# Reshaping a minibinder against a thioesterase

The target is a thioesterase: MSKQELVFEDYLFVFETVMCVRHTEIDLGQHVTIESLTALLSEARLRFLHAKGIKGINSDNQGLIIDTLQLVILSRIRVCEELLFEVGVEPIYDNGGSIVIKITRMHTGEVVAKARQHFRNYDFNLNKVIKHDNTTKEALYPHLFRL

The starting design is a 63-residue minibinder: SIEEVLSSFDEEVVEEVKEQMKEAPEKDVVEVLFAVHNPETNRWAIFVVRPDGEIEVLKASPD

Folding the sequences together gives this model.
Amino acid sequence: MSKQELVFEDYLFVFETVMCVRHTEIDLGQHVTIESLTALLSEARLRFLHAKGIKGINSDNQGLIIDTLQLVILSRIRVCEELLFEVGVEPIYDNGGSIVIKITRMHTGEVVAKARQHFRNYDFNLNKVIKHDNTTKEALYPHLFRL
Amino acid sequence: SIEEVLSSFDEEVVEEVKEQMKEAPEKDVVEVLFAVHNPETNRWAIFVVRPDGEIEVLKASPD
């Protein structure tokens, strides 16, 4: 049960990626739209999972799906800003877990947003939540030396 | 309505959304979003908590 503040331990963030806000991703006030921000969060998550060897839905039609997003916006994001996405995973459980993301304005170090994306391991043939296999557990187990 | 949208989701998800609805954002927060997706029904919704504490359904899957 989280409050509207997302407080993350720094050691969780073991992956970084940089994305630049494009002109097609802003509203009339020249700020990133909510739709575009959620798309950037999804891209950062997918890059992280790809780096861990989790590449979408497997041959058995099973994969990780997001069922909840919590997003706290601390500052407006403008066109042409370079954003650092720091990504991690909280300790997973039998059939799910949470991807955590902190977004920082590259040039100032200001934290502009934080997110938690809750995921479940899902079987699309059975239409039900399933337990993680050993490969997924090993890929997503936090490495304490990677702070 | 918010209630009609929430009827598409599990009790645990509904309770979490309701918990978000009880709190206005801290004054340094621009916006809070809470999005949910039910993979069994493919229903989804995005809620936003405005700076004044008002909660809106920003988008939801069609009925």
């Amino acid at each position: 049960m989280s409050k509207q503040e997302l407080v993350f331990e720094d050691y969780l963030f073991v992956f970084e990626t940089v994305m630049c806000v494009r002109h097609t991703e802003i509203d009339l006030g020249q700020h990133v739209t909510i739709e575009s921000l959620t798309a950037l969060l999804s891209e950062a998550r997918l890059r992280f999972l790809h780096a861990k060897g989790i590449k979408g839905i497997n041959s058995d039609n099973q994969g990780l799906i997001i069922d909840t997003l919590q997003l706290v916006i601390l500052s407006r994001i403008r066109v042409c800003e370079e954003l650092l996405f720091e990504v991690g995973v909280e300790p997973i459980y039998d059939n799910g877990g949470s991807i955590v993301i902190k977004i920082t304005r590259m040039h100032t170090g200001e934290v502009v947003a934080k997110a938690r994306q809750h995921f479940r391991n899902y079987d699309f043939n059975l239409n039900k939540v399933i337990k993680h296999d050993n490969t997924t557990k090993e890929a997503l187990y936090p490495h304490l030396f990677r702070l | 309505s918010i209630e009609e949208v929430l009827s598409s989701f599990d009790e645990e998800v509904v309770e979490e959304v309701k918990e978000q609805m009880k709190e206005a954002p801290e004054k340094d927060v621009v916006e809070v979003l809470f999005a949910v997706h039910n993979p069994e029904t493919n229903r989804w919704a995005i809620f936003v908590v405005r700076p004044d504490g008002e909660i809106e359904v920003l988008k939801a899957s069609p009925d």

The binder's first strand pairs with a target strand through backbone hydrogen bonds to Asp67, Leu69, Leu71 and Ile73. Its second helix and the following loop lie near the target's N-terminus. Every structure and binding outcome here is computed, not measured. Each variant is built on, and compared with, the best design so far, called the template.

## Glu16→Ile

Glu16, in the binder's second helix, only grazes target Thr68. What does a hydrophobic isoleucine do here?

Predicted binding is about the same, and the template stays. Ile16 also just brushes Thr68, probably too lightly to bury much surface.

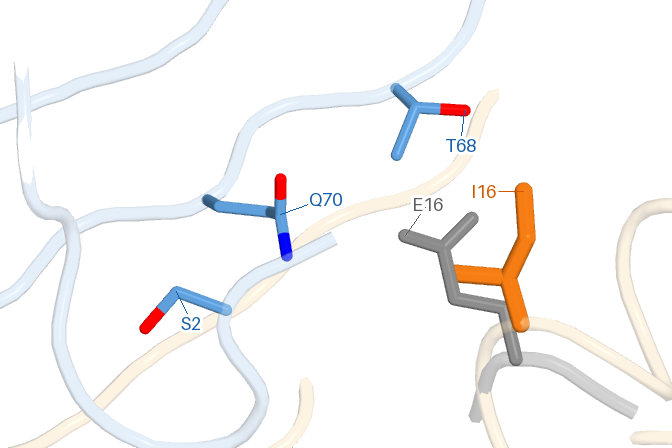
Glu16→Ile near target Ser2, Thr68 and Gln70, with the old side chain gray, the new one orange and target residues blue. Throughout, dashed lines are the polar contacts of just the one model drawn; some don't hold up in repeat predictions, and the text doesn't count them.

## Leu33→Trp

Leu33, in the binder's first strand, rests against target Ile34 and Leu71 and pairs with Leu71's backbone. How does a bulkier tryptophan fare?

There is no real predicted change, so leucine stays. Trp33 keeps the same partners, suggesting that this hydrophobic patch accepts extra bulk without rewarding it.

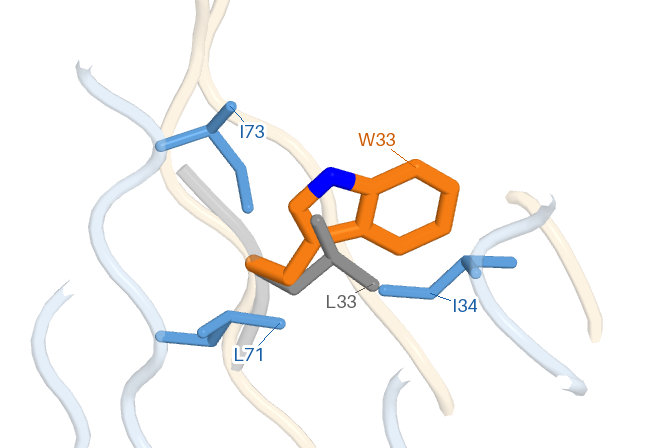
Leu33→Trp with target Ile34, Leu71 and Ile73.

## Gln20→Met and Glu26→Asp

The binder's helical Gln20 hydrogen-bonds through its backbone to target Gln4, while loop residue Glu26 lies against the like-charged target Glu5. What if they become methionine and aspartate?

This variant is a better predicted binder and becomes the template. Met20 lies against Gln4, Asp26 loses its packing with Glu5 though the charges stay close, and binder Glu23 gains a hydrogen bond to target Lys3's backbone. Either change could be responsible.

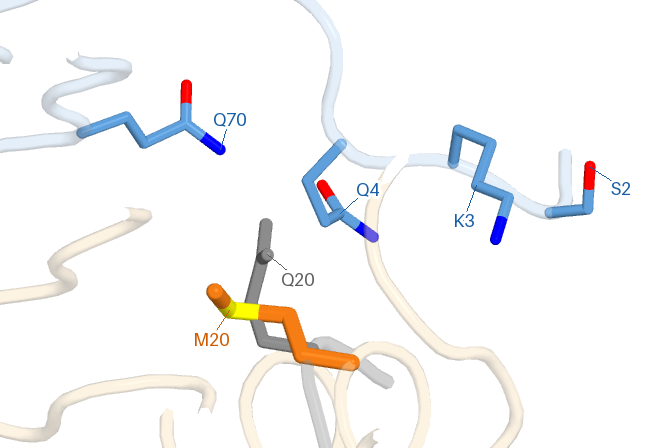
Gln20→Met with target Ser2, Lys3, Gln4 and Gln70.

## Phe34→Leu

On the binder's pairing strand, Phe34 covers target Thr68 and Gln70. What happens when leucine replaces it?

Predicted binding holds level, and Phe34 stays. Leu34 only skims target Thr68, Leu69 and Gln70, so the ring's packing seems dispensable here.

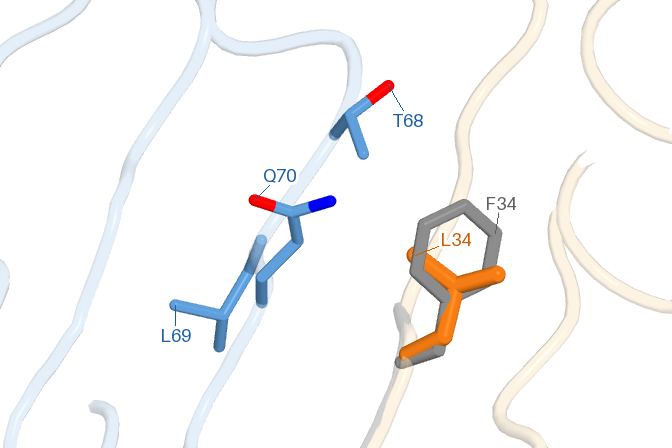
Phe34→Leu with target Thr68, Leu69 and Gln70.

## Val32→Gly and Ala35→Arg

On the same strand, Val32 lightly meets target Leu71 and Val72, and Ala35 touches target Leu69 and pairs with its backbone. What do glycine and arginine bring?

They bring a large predicted loss and are dropped. The binder cannot be placed reliably, so contacts cannot tell us which change is responsible.

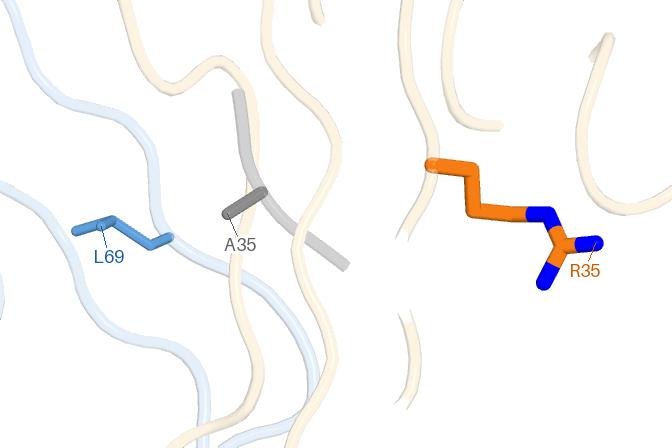
Ala35→Arg by target Leu69, with the variant superimposed on the template's pose.

## Val36→Leu

Further along the binder strand, Val36 scarcely reaches target Asp67 and Thr68. How does leucine compare?

It gives a predicted gain and joins the template. Leu36 settles against Thr68 as binder Phe34 leaves it, and binder Leu33 picks up target Ile73. Leucine's longer reach may improve the fit between the strands.

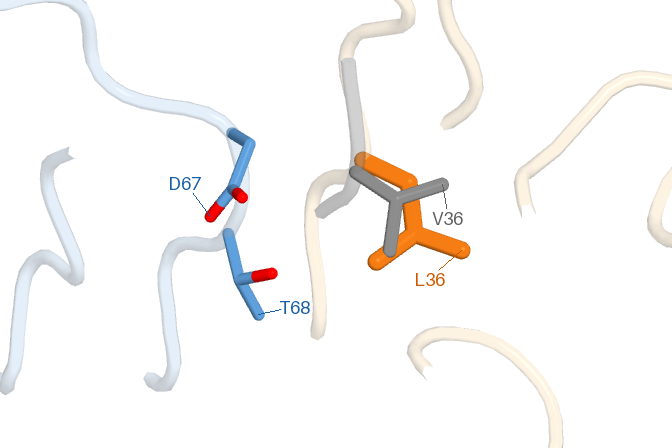
Val36→Leu with target Asp67 and Thr68.

## Val32→Gly

Binder Val32 now sits against target Val72. What follows from removing this side chain alone?

The variant is a far poorer predicted binder, with no dependable placement, and valine stays. Glycine offers no hydrophobic side chain and makes the backbone more flexible, which probably undermines the pairing strand.

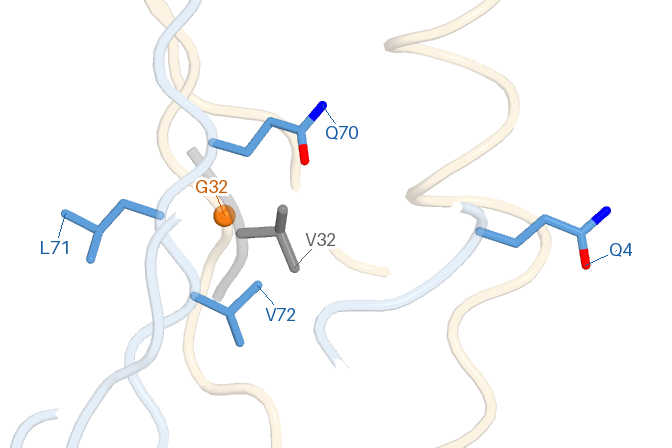
Val32→Gly with target Gln4, Gln70, Leu71 and Val72.

## Val30→Leu

Val30 opens the binder strand, pairing with target Ile73's backbone and touching Ile73, Leu74, Ser75 and Arg76. Does one more carbon matter?

It does: this is a better predicted binder, and Leu30 is carried forward. Its partners are unchanged, so a snugger fit is only a guess.

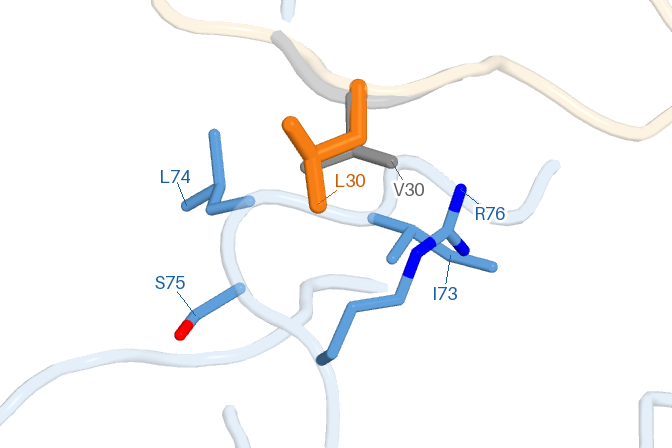
Val30→Leu with target Ile73, Leu74, Ser75 and Arg76.

## Val32→Gly with Leu30 present

Binder Val32 still leans on target Val72. How does glycine fare on this template?

The predicted loss is again large, and the change is discarded. The binder shifts, leaving Gly32 in faint contact with target Leu71 and Val72. Binder Leu30 and Glu31 lose their packing against target Ile73, and Glu31 its salt bridge to target Arg76. Valine apparently holds its neighbors in position.

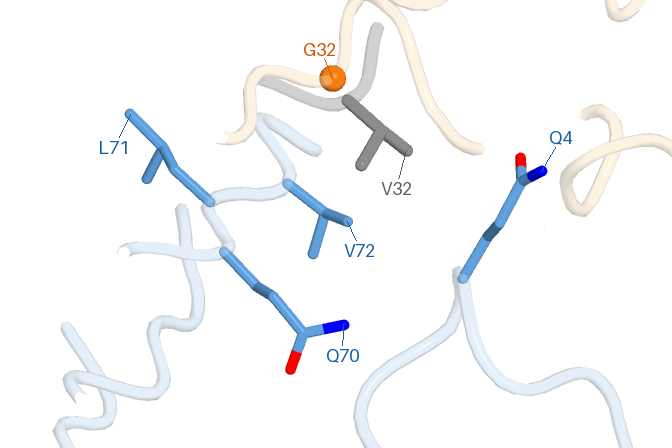
Val32→Gly beside target Gln4, Gln70, Leu71 and Val72.

## Ala24→Ser and His37→Gln

Binder loop residue Ala24 grazes target Gln4, while strand residue His37 touches target Ile65 and pairs with Asp67's backbone. What comes of serine and glutamine?

The pair is neutral for predicted binding and is not kept. Ser24 remains peripheral. Gln37 retains the pairing and swaps the Ile65 contact for a hydrogen bond to target Ile66's backbone, perhaps an even trade.

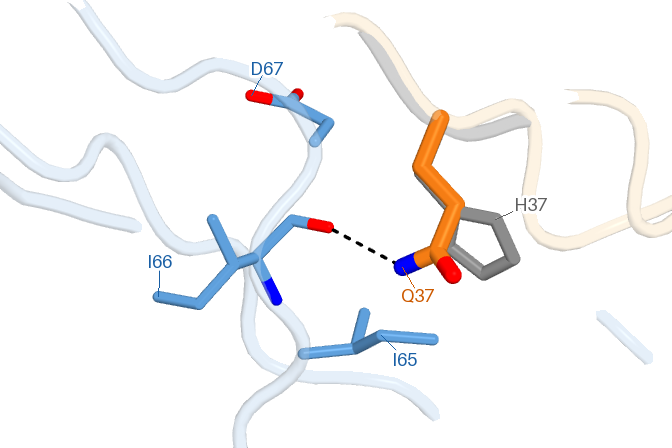
His37→Gln with target Ile65, Ile66 and Asp67.

## Val32→Gly and Ile55→Val

Binder Val32 contacts target Val72, whereas Ile55, in the binder's third strand, has no lasting target partner. What if both shrink?

The result is a far poorer predicted binder, so the template stands. Gly32 loses Val72, and binder Leu30, Glu31 and Leu33 lose their packing against target Ile73. The earlier variants point to glycine as the likely cause.

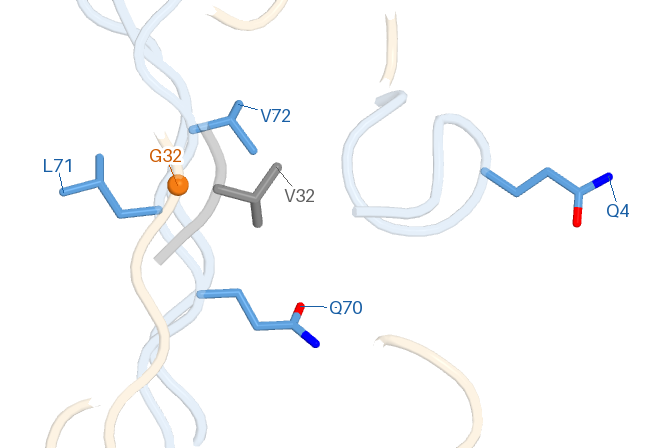
Val32→Gly near target Gln4, Gln70, Leu71 and Val72.

## Ala35→Arg

Binder Ala35 meets target Leu69 through both packing and backbone pairing. What does arginine do by itself?

Predicted binding hardly moves, and the template is unchanged. Arg35 preserves both interactions, which suggests that Gly32 drove the loss when the two came together.

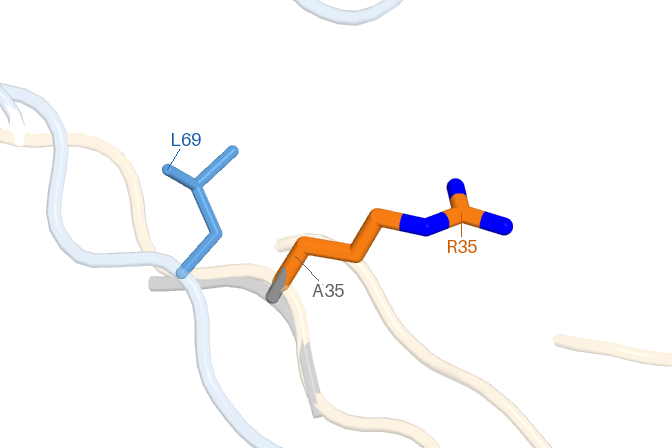
Ala35→Arg with target Leu69.

## Ala35→Arg and Asp63→Asn

Binder Ala35 still pairs with target Leu69, and Asp63, at the binder's C-terminus, makes no consistent target contact. What if arginine at 35 comes with asparagine at 63?

Together they yield a predicted gain, and both enter the template. Arg35 keeps the Leu69 contacts, and Asn63 finds no lasting partner. Since arginine alone is neutral, Asn63 appears to matter, alone or in combination, though the contacts do not explain how.

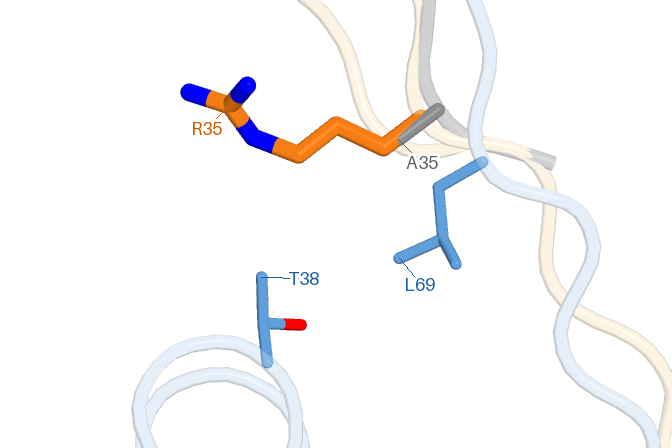
Ala35→Arg with target Thr38 and Leu69.

## Val29→Tyr and Phe34→Leu

Val29, in the loop before the binder's pairing strand, touches target Val72, and binder Phe34 touches target Gln70. How do tyrosine and leucine fare?

They cause a large predicted loss and are set aside. Both contacts persist, leaving the result unexplained. Leu34 is neutral on an earlier template, so suspicion falls on the bulky tyrosine, but no variant isolates it.

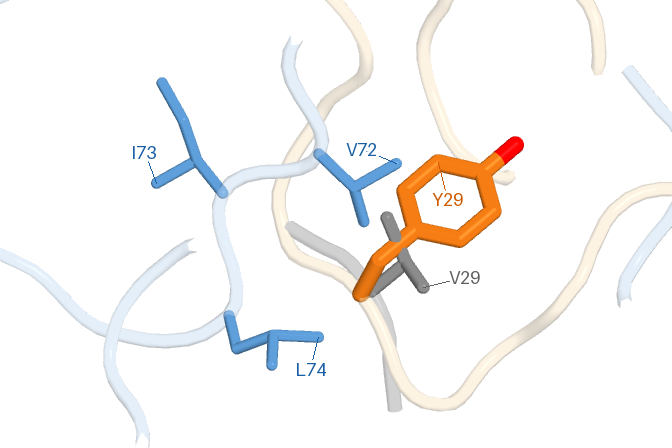
Val29→Tyr with target Val72, Ile73 and Leu74.

## Glu31→Ile

Binder strand residue Glu31 lies against target Ile73, pairs with its backbone and forms a salt bridge with target Arg76. What does isoleucine do in its place?

It makes a far poorer predicted binder whose position is uncertain, so Glu31 stays. Isoleucine generally suits strands, making the missing negative charge the likelier cause.

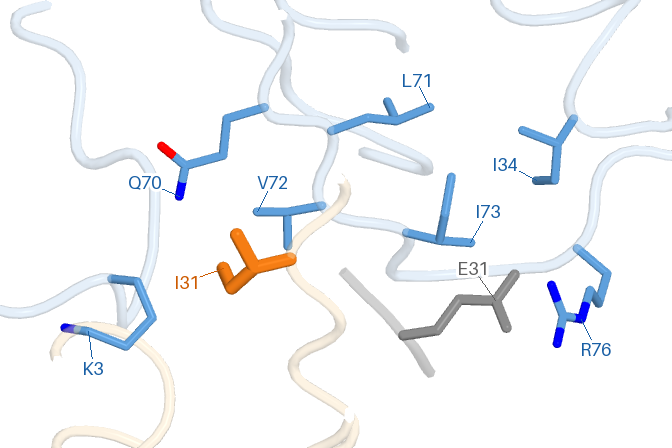
Glu31→Ile, superimposed on the template's pose, with target Lys3, Ile34, Gln70, Leu71, Val72, Ile73 and Arg76.

## Glu19→Ser and Leu36→Val

The binder's helical Glu19 brushes target Lys3, and its Leu36 now only skims target Asp67 and Thr68. What happens when both are shortened?

A large predicted loss follows, and neither is kept. Ser19 loses touch with Lys3, while Val36 retains the faint contacts. Undoing the earlier leucine gain or removing a charge near Lys3 could contribute, but such light contacts hardly explain the size.

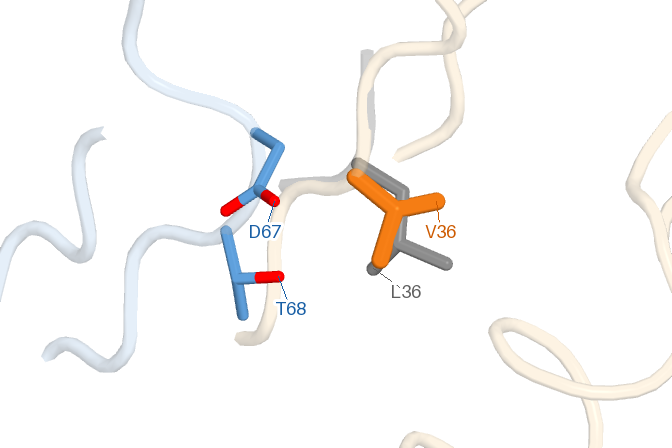
Leu36→Val with target Asp67 and Thr68.

## What this target wants

The best design overall is: SIEEVLSSFDEEVVEEVKEMMKEAPDKDVLEVLFRLHNPETNRWAIFVVRPDGEIEVLKASPN

It carries Gln20→Met, Glu26→Asp, Val30→Leu, Ala35→Arg, Val36→Leu and Asp63→Asn. It is a far better predicted binder than the start, with a confidently modelled interface.

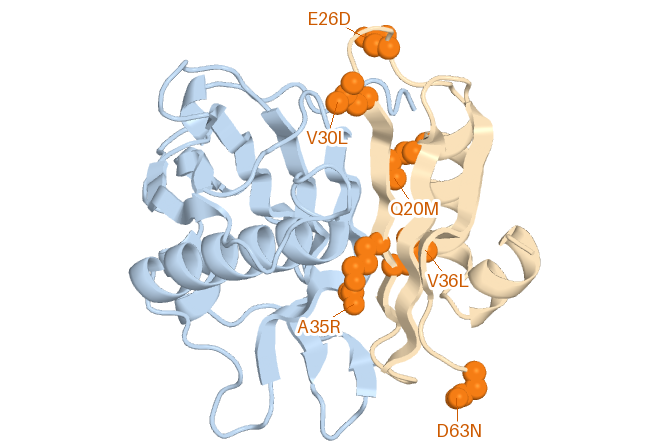
The final complex, with the target pale blue, the binder pale orange and side chains that differ from the start as orange spheres.

The predictions favor a binder strand, positions 30 to 37, paired along target Asp67 to Ile73. They favor glutamate at 31 opposite target Arg76, valine at 32 against target Val72, and leucine over valine at 30 and 36. Binder position 33 accepts leucine or tryptophan against its hydrophobic patch, and 35 accepts alanine or arginine. Binder Met20 with Asp26, and Arg35 with Asn63, are favored as pairs.

The predictions argue against glycine at binder position 32 and isoleucine at 31, and against combining Tyr29 with Leu34 or Ser19 with Val36.